A tyrosine on one strand of the target, the NUDIX domain-containing protein from Soehngenia longivitae, marks where the CDR1 and CDR3 loops of the starting nanobody meet. Around it lie nonpolar side chains and an acidic loop.

The target sequence: MVMIMLINYFVTAFLRYNNSFLLQKRSEEAKIAPGMWYGVGGHIESNEFQTPNVAILREIYEETGLDSNVIDSINLKYVALNYEDSIYINYIYFGSIKTNKVIANDEGDLTFVEIEEIKLKKFHPLISACLEHGINDNSNAIYTAILDVNGNTKFVEIRGEIDER

The starting nanobody: QVQLVESGGGLVQAGGSLRLSCTASGRTFGLSYSAWFRQAPGKEREFLATVFGTGGYTYYMDSVKGRFTISRDKGKNTVYLQMDSLKPEDTAVYYCTAAPHFLSKEAYWGQGTQVTVSS

Backbone model:
């Protein structure tokens, strides 16, 4: 019997406005992860597999109404991997936006959460680890992020050039 | 598709224990999110506990933390809810859910199993 390993692709954005991030809280009535917080994002569509940057801009517009003219920057920061029966890949972007005027959608409560209050919110551990790491990492480095069996996230920098040492 | 079947409910005295099972059948490959909810008569559905992945990541609502334990046996496609120190207010229909991922938009539901805790 041939084992088939499915790969699922997601994009997530953490959009900064001043000292806050635009986050979403799932409804307490949600069927999946009720009351838990996450960024802006969703599944990559079949025509976007090679262009996660297109996917994240589409998701941002669909969920928040924000388009490229109010996004100062948006850059890939993490390739988050979750291995189980399937491989889950989440391209996690950090960005900054010029406005806090968003159009709420029905999927969750869009909230600008002050950075010092993020620790009080419940997230999936891979997501919260990436958000916390990204808040404290001022470099342009891009990392893989892998959640181990003990619930700890390991970050390894993706380097385009090989060290000569 | 995926079918979820709960079992293990029943009548139990206050202070007692029950272990609920939720077994998945059908196309069960890749289900990495599971949770338990309950609904008492005339009340809204209440989230209780969740387990992510292979079982290393769990979360419990305060109302059941320390008394209930969620766990997963991946080899049997089964998620358990061990309920200890049961109280009459735990009387409800208990439902399990499962989804491929915590970022999924839709989840599978079981039909529920009745738990009745007598005083």
């Amino acid at each position: 019997m041939v084992m088939i390993m499915l790969i699922n692709y997601f994009v997530t954005a953490f959009l900064r406005y001043n000292n806050s991030f635009l986050l979403q809280k799932r409804s307490e009535e949600a069927k999946i992860a009720p009351g838990m917080w996450y960024g802006v994002g969703g599944h990559i569509e079949s025509n976007e597999f090679q262009t996660p940057n297109v996917a994240i801009l589409r998701e941002i517009y669909e969920e928040t109404g924000l388009d490229s003219n109010v996004i100062d920057s948006i850059n890939l920061k993490y390739v988050a991997l979750n291995y189980e029966d399937s491989i889950y890949i989440n391209y996690i972007y950090f960005g900054s936006i010029k406005t806090n005027k968003v159009i709420a959608n029905d999927e969750g409560d869009l909230t600008f959460v002050e950075i010092e209050e993020i620790k009080l919110k419940k997230f999936h551990p891979l997501i919260s680890a990436c958000l916390e790491h990204g808040i404290n990492d001022n470099s342009n480095a891009i990392y893989t992020a892998i959640l181990d069996v003990n619930g700890n996230t390991k970050f390894v920098e993706i380097r385009g050039e090989i060290d000569e040492r | 598709q995926v079918q979820l079947v709960e079992s293990g409910g029943g009548l139990v005295q206050a202070g007692g224990s029950l272990r609920l099972s939720c077994t998945a059948s059908g196309r069960t490959f890749g289900l990495s999110y599971s949770a338990w909810f309950r609904q008492a008569p005339g009340k809204e559905r209440e989230f209780l506990a969740t387990v992510f992945g292979t079982g290393g990541y769990t979360y419990y609502m305060d109302s059941v933390k320390g008394r209930f334990t969620i766990s997963r046996d991946k080899g049997k496609n089964t998620v358990y809810l061990q309920m200890d120190s049961l109280k009459p207010e735990d009387t409800a229909v208990y439902y399990c859910t499962a989804a491929p991922h915590f970022l999924s938009k839709e989840a599978y539901w079981g039909q529920g199993t009745q738990v009745t805790v007598s005083s």

Every structure and every effect on binding here is computed, not measured. Numbering runs sequentially along each chain, following no antibody scheme. Each variant changes the incumbent, the best nanobody so far.

Does F to L at positions 52 and 102 raise, lower or preserve predicted binding? In CDR2, F52 rests on target M36 and H124; in CDR3, F102 touches target H124 and I127, and its backbone hydrogen-bonds to target R26. It lowers it sharply. No reliable complex emerges, perhaps because leucine cannot replace a broad ring, though either change could be responsible.

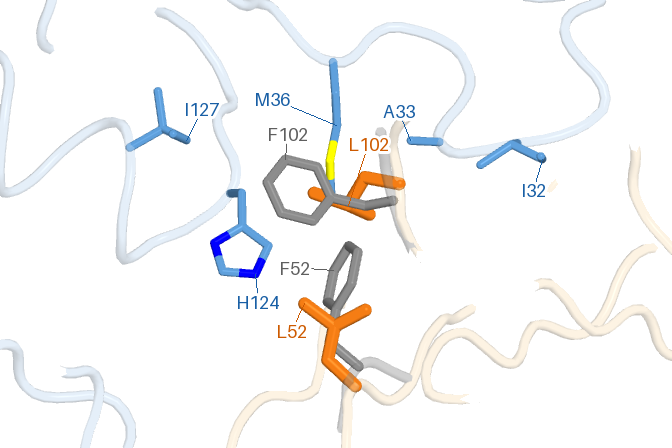
F to L at positions 52 and 102, with old side chains gray, new ones orange, and target residues, including M36, H124 and I127, blue. Only one of the repeated predictions is pictured each time, with dashes for its possible hydrogen bonds; the text follows the consensus of the predictions, so the two can differ.

Does L to W at position 103, a CDR3 residue lying against target F10, favour or disfavour binding? Neither, by prediction, and the incumbent stays. W103 keeps target F10 and reaches target I127, but binder F102 loses that contact, so gains and losses may cancel.

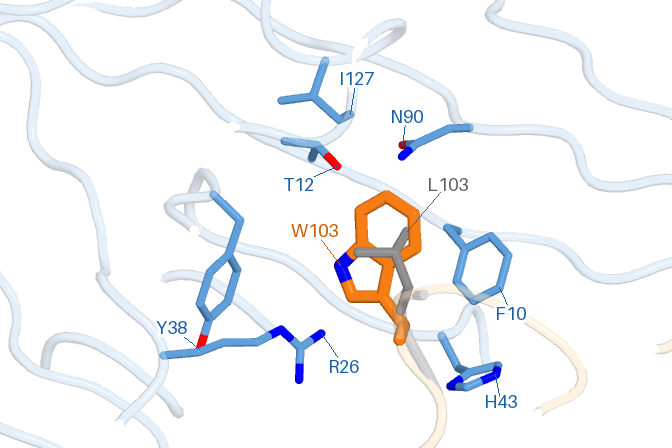
L to W at position 103, near target F10 and I127.

Are Y to F at position 57, L to W at 103 and K to R at 105 together a help, a hindrance or neither? Y57 in CDR2 touches target P125, L103 touches target F10, and K105 in CDR3 forms a salt bridge with target E107. A predicted help, and this variant becomes the incumbent. F57 spreads over target P125, L147 and G151, W103 covers target F10, H124 and I127, and R105 gives up the salt bridge. Shedding the hydroxyl may suit the nonpolar patch around position 57, but that change is not isolated.

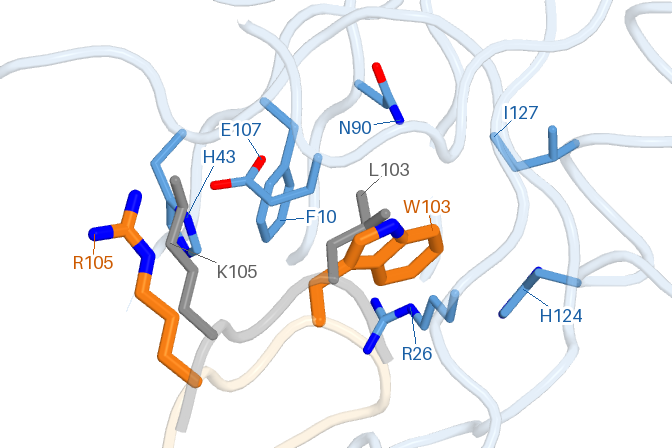
L to W at position 103 and K to R at 105, near target F10, E107 and H124.

Would F to V at position 102, whose ring now lies against target A33, M36 and H124, make a stronger or weaker binder? Weaker, by prediction. Valine keeps target H124 and the backbone bond to target R26, but seems too short to span the other partners.

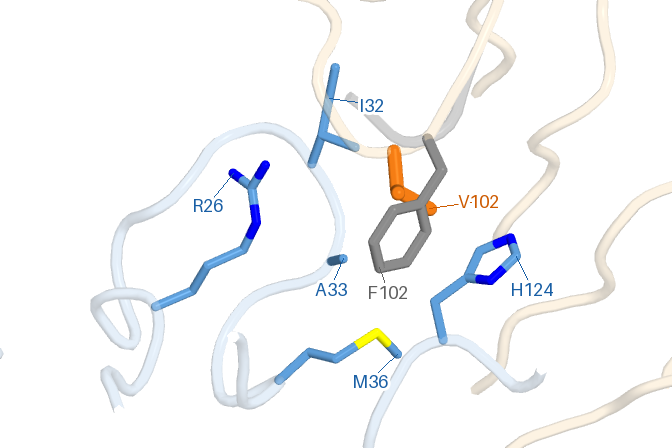
F to V at position 102, near target A33, M36 and H124.

How does a variant with F to Y at position 29, S to Y at 32 and F to I at 102 compare with the incumbent? In CDR1, F29 grazes target I4 and D85, and S32 hydrogen-bonds to target E84; F102 covers target A33, M36 and H124. Its predicted affinity falls short. Y29 finds target L6 and Y32 reaches target N82, Y88 and H124, but I102 keeps only its backbone bond. The missing ring may again be the cost.

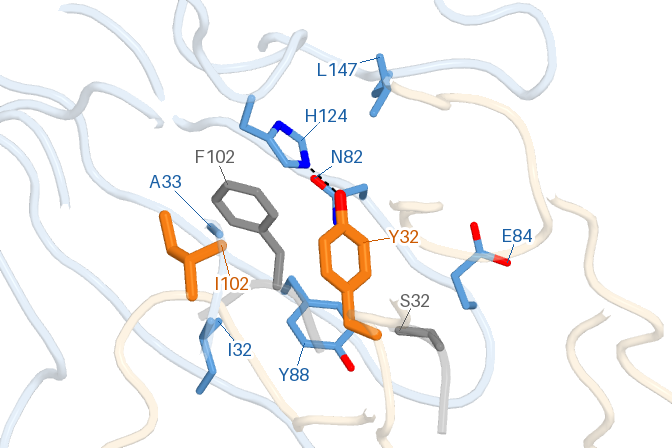
F to I at position 102 and S to Y at 32, near target A33, Y88 and H124.

Do F to N at position 29 and Y to P at 33 raise, lower or preserve predicted binding? F29 only skims the target, while Y33 in CDR1 leans on target I32 and hydrogen-bonds to the backbone of target A33. They lower it greatly, leaving no dependable placement. Proline removes the bonding hydroxyl and may distort the loop, although its share is uncertain.

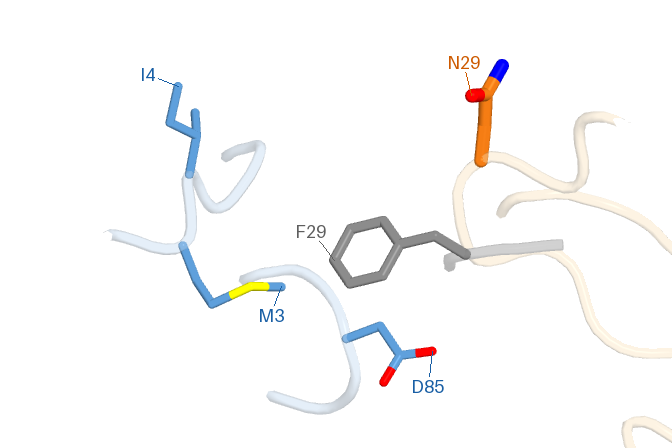
F to N at position 29, overlaid on the earlier pose near target I4 and D85.

Does Y to H at position 33 alone, replacing the partner of target I32 and A33, favour or disfavour binding? It strongly disfavours predicted binding. The nanobody finds no settled position; histidine, though aromatic, may be too short to reach the target backbone.

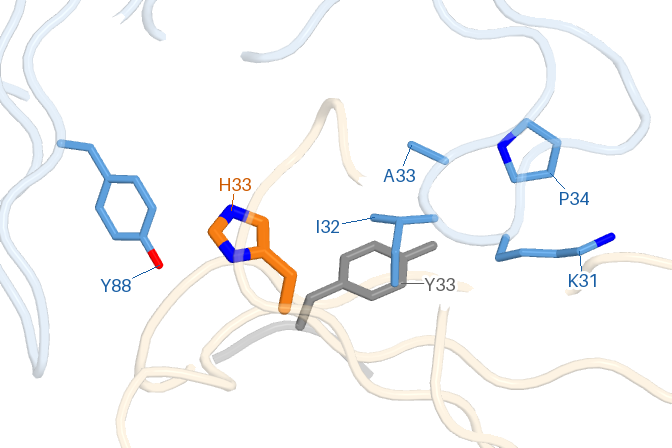
Y to H at position 33, near target I32, A33 and P34.

Are F to Y at position 57, W to G at 103 and R to K at 105 a help, a hindrance or neither? F57 covers target P125, L147 and G151, W103 covers target F10, H124 and I127, and R105 brushes target I32. A large predicted hindrance, with no convincing complex. Positions 57 and 105 merely regain their starting residues, so suspicion falls on glycine, which removes packing and may loosen CDR3.

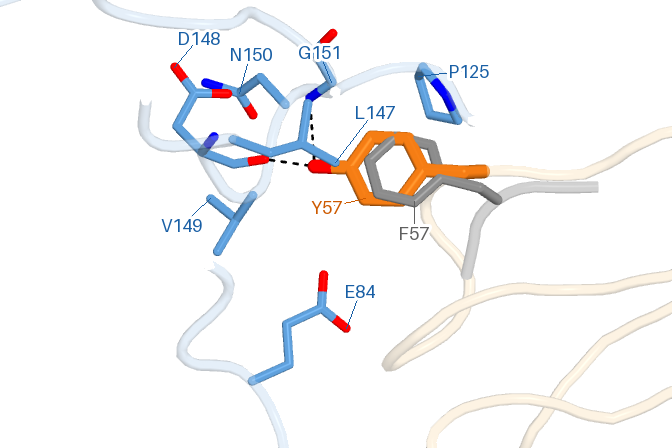
F to Y at position 57, near target P125, L147 and G151.

Would T to R at position 54 make a stronger or weaker binder? This CDR2 threonine hydrogen-bonds with target E84 and the backbone of target Y83. Stronger, by prediction, and the change is carried forward. R54 lies along target Y83 and E84. Its length and positive charge plausibly suit this acidic region, though no salt bridge appears.

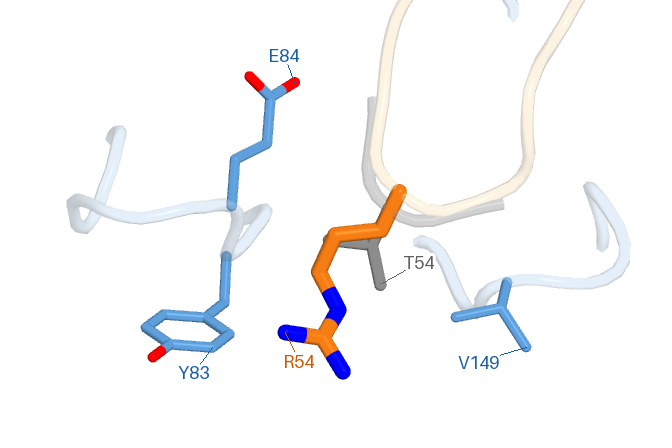
T to R at position 54, near target Y83, E84 and V149.

How does Y to S at position 33, beside target I32 and A33, compare with the incumbent? It falls short in predicted affinity. Serine still touches target I32 but loses the backbone bond, a likely cost. The contacts do not explain why it is tolerated better than histidine.

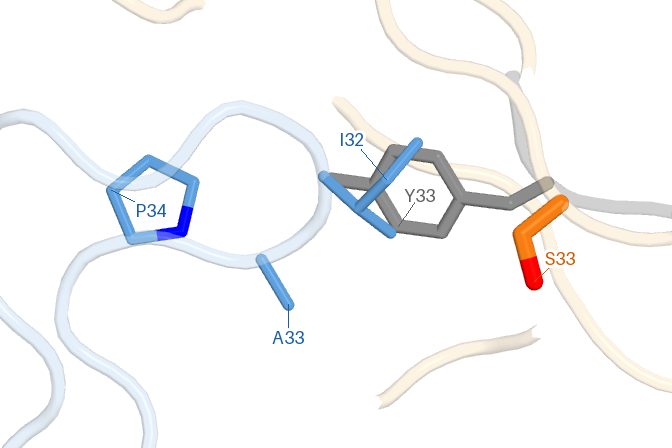
Y to S at position 33, near target I32, A33 and P34.

Do H to N at position 101 and W to Y at 103 raise, lower or preserve predicted binding? H101 in CDR3 rests on target Y88, and W103 now meets target F10, N82, Y88 and H124. They lower it. N101 adds a hydrogen bond to target Y88, but Y103 retains only target F10, suggesting that lost packing outweighs the new bond.

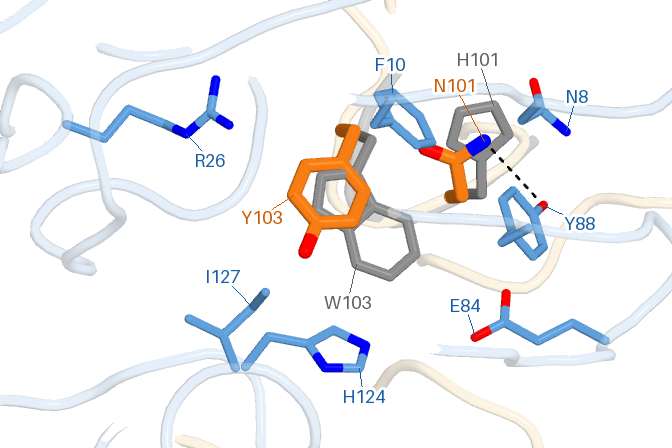
H to N at position 101 and W to Y at 103, near target F10, Y88 and H124.

Do F to L at position 52, R to S at 54 and E to M at 106 favour or disfavour binding? F52 touches target H124 and P125, R54 touches target Y83 and E84, and E106 in CDR3 forms a salt bridge with target K31. They heavily disfavour predicted binding, and no trustworthy arrangement remains. Leucine at 52 is again a suspect, but the lost charges could also matter.

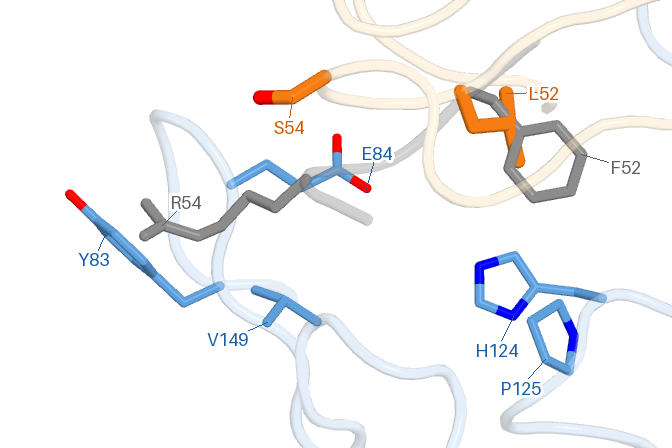
F to L at position 52 and R to S at 54, overlaid on the earlier pose near target E84, H124 and P125.

Are S to N at position 32 and G to A at 55 a help, a hindrance or neither? S32 hydrogen-bonds to target E84, and G55 in CDR2 grazes target V149. A predicted help, and both join the incumbent. N32 hydrogen-bonds to target D85 and the backbone of target E84, while A55 meets target N150. The longer amide, the added methyl or both may fit better.

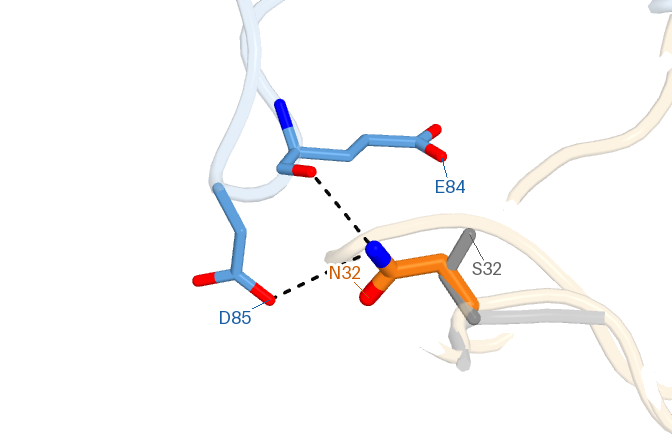
S to N at position 32, near target E84 and D85.

Would G to Y at position 53 and R to E at 105 make a stronger or weaker binder? G53 in CDR2 just reaches target E84, and R105 skims target I32 and H43. Far weaker, by prediction, with no credible complex. Tyrosine may not fit glycine's space, or glutamate may be repelled by target E107.

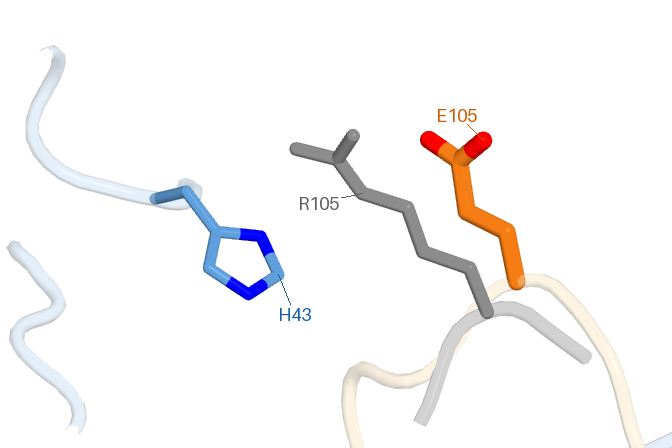
R to E at position 105, near target H43.

How does a variant with N to S at position 32, F to S at 57 and H to D at 101 compare with the incumbent? N32 bonds to target E84 and D85, F57 covers target P125, L147 and G151, and H101 touches target Y88. Its predicted affinity falls far short. S32 makes no lasting contact and S57 only grazes target P125. D101 keeps target Y88 but brings negative charge near the acidic loop, so each change may contribute.

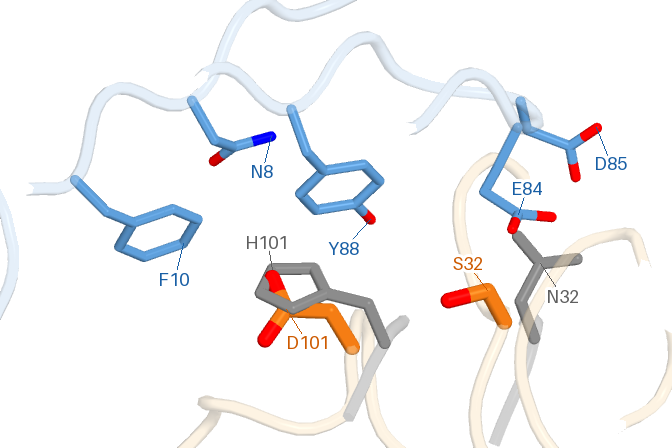
H to D at position 101 and N to S at 32, near target E84, D85 and Y88.

Do N to S at position 32, beside target E84 and D85, and W to G at 103, against target F10 and H124, raise, lower or preserve predicted binding? They lower it. S32 still bonds to target E84, but G103 holds nothing steadily, probably leaving a gap where the ring sat. The two effects cannot be separated.

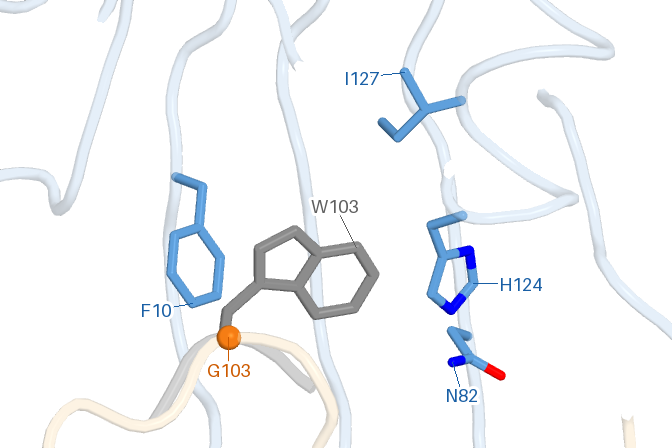
W to G at position 103, near target F10 and H124.

Do F to V at position 29, R to M at 54 and H to M at 101 favour or disfavour binding? F29 touches target D85, R54 touches target Y83, E84 and V149, and H101 touches target Y88. Neither, by prediction, so the incumbent stays. V29 loses contact, M54 keeps target E84 and V149, and M101 meets target E84, S86 and Y88. Length may matter more than charge at 54, unless the changes offset one another.

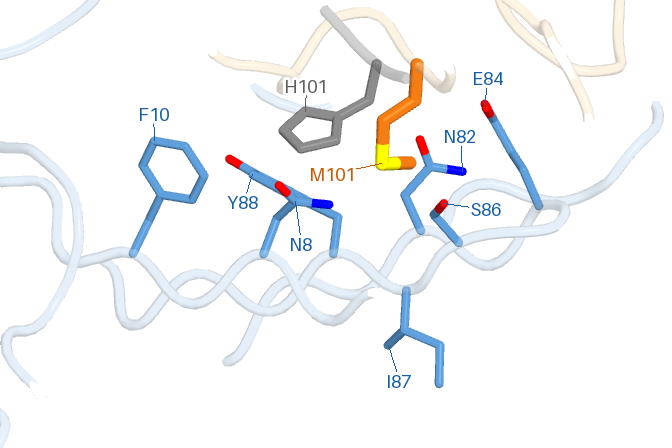
H to M at position 101, near target E84, S86 and Y88.

Is F to V at position 57, over target P125, L147 and G151, a help, a hindrance or neither? A predicted hindrance. Valine reaches only target P125, suggesting that this patch needs size as well as nonpolar character.

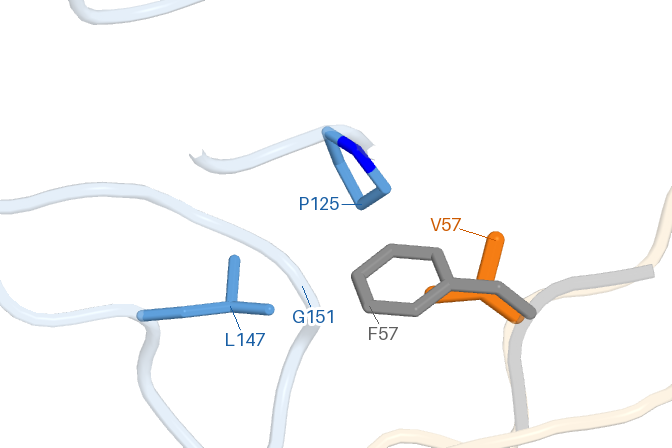
F to V at position 57, near target P125, L147 and G151.

The best design overall carries S to N at position 32, T to R at 54, G to A at 55, Y to F at 57, L to W at 103 and K to R at 105. Its interface is modelled with confidence, and its predicted binding is far better than the starting nanobody's.

Its sequence: QVQLVESGGGLVQAGGSLRLSCTASGRTFGLNYSAWFRQAPGKEREFLATVFGRAGFTYYMDSVKGRFTISRDKGKNTVYLQMDSLKPEDTAVYYCTAAPHFWSREAYWGQGTQVTVSS

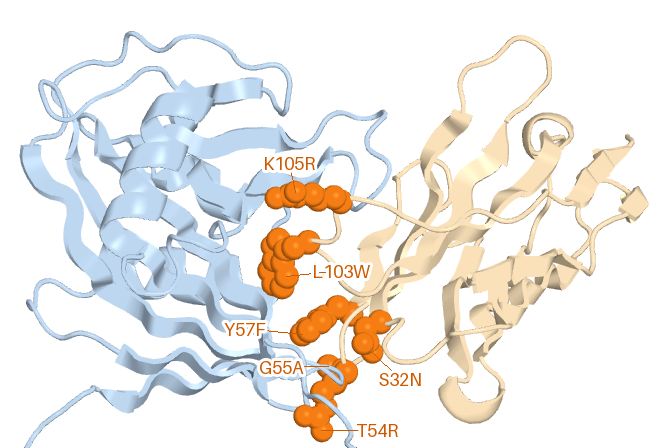
The whole final complex, with the target pale blue, the binder pale orange and side chains that differ from the start as orange spheres.

Against this target, the predictions favour a binder with an aromatic core: F52 on target H124 and P125, F57 across target P125, L147 and G151, and F102 on target A33, M36 and H124. Position 103 suits a bulky nonpolar residue against target F10, although tryptophan alone is no advance on leucine. Position 33 favours tyrosine, which both touches target I32 and reaches the backbone of target A33.

Around target E84 and D85, they favour a long side chain at binder position 54, and asparagine at 32 together with alanine at 55. Positions 29 and 101 appear to allow some variation. They disfavour shrinking the core rings or replacing binder Y33 and, on evidence from combined changes only, glycine at 103, bulk at 53 and acidic residues at 101 or 105.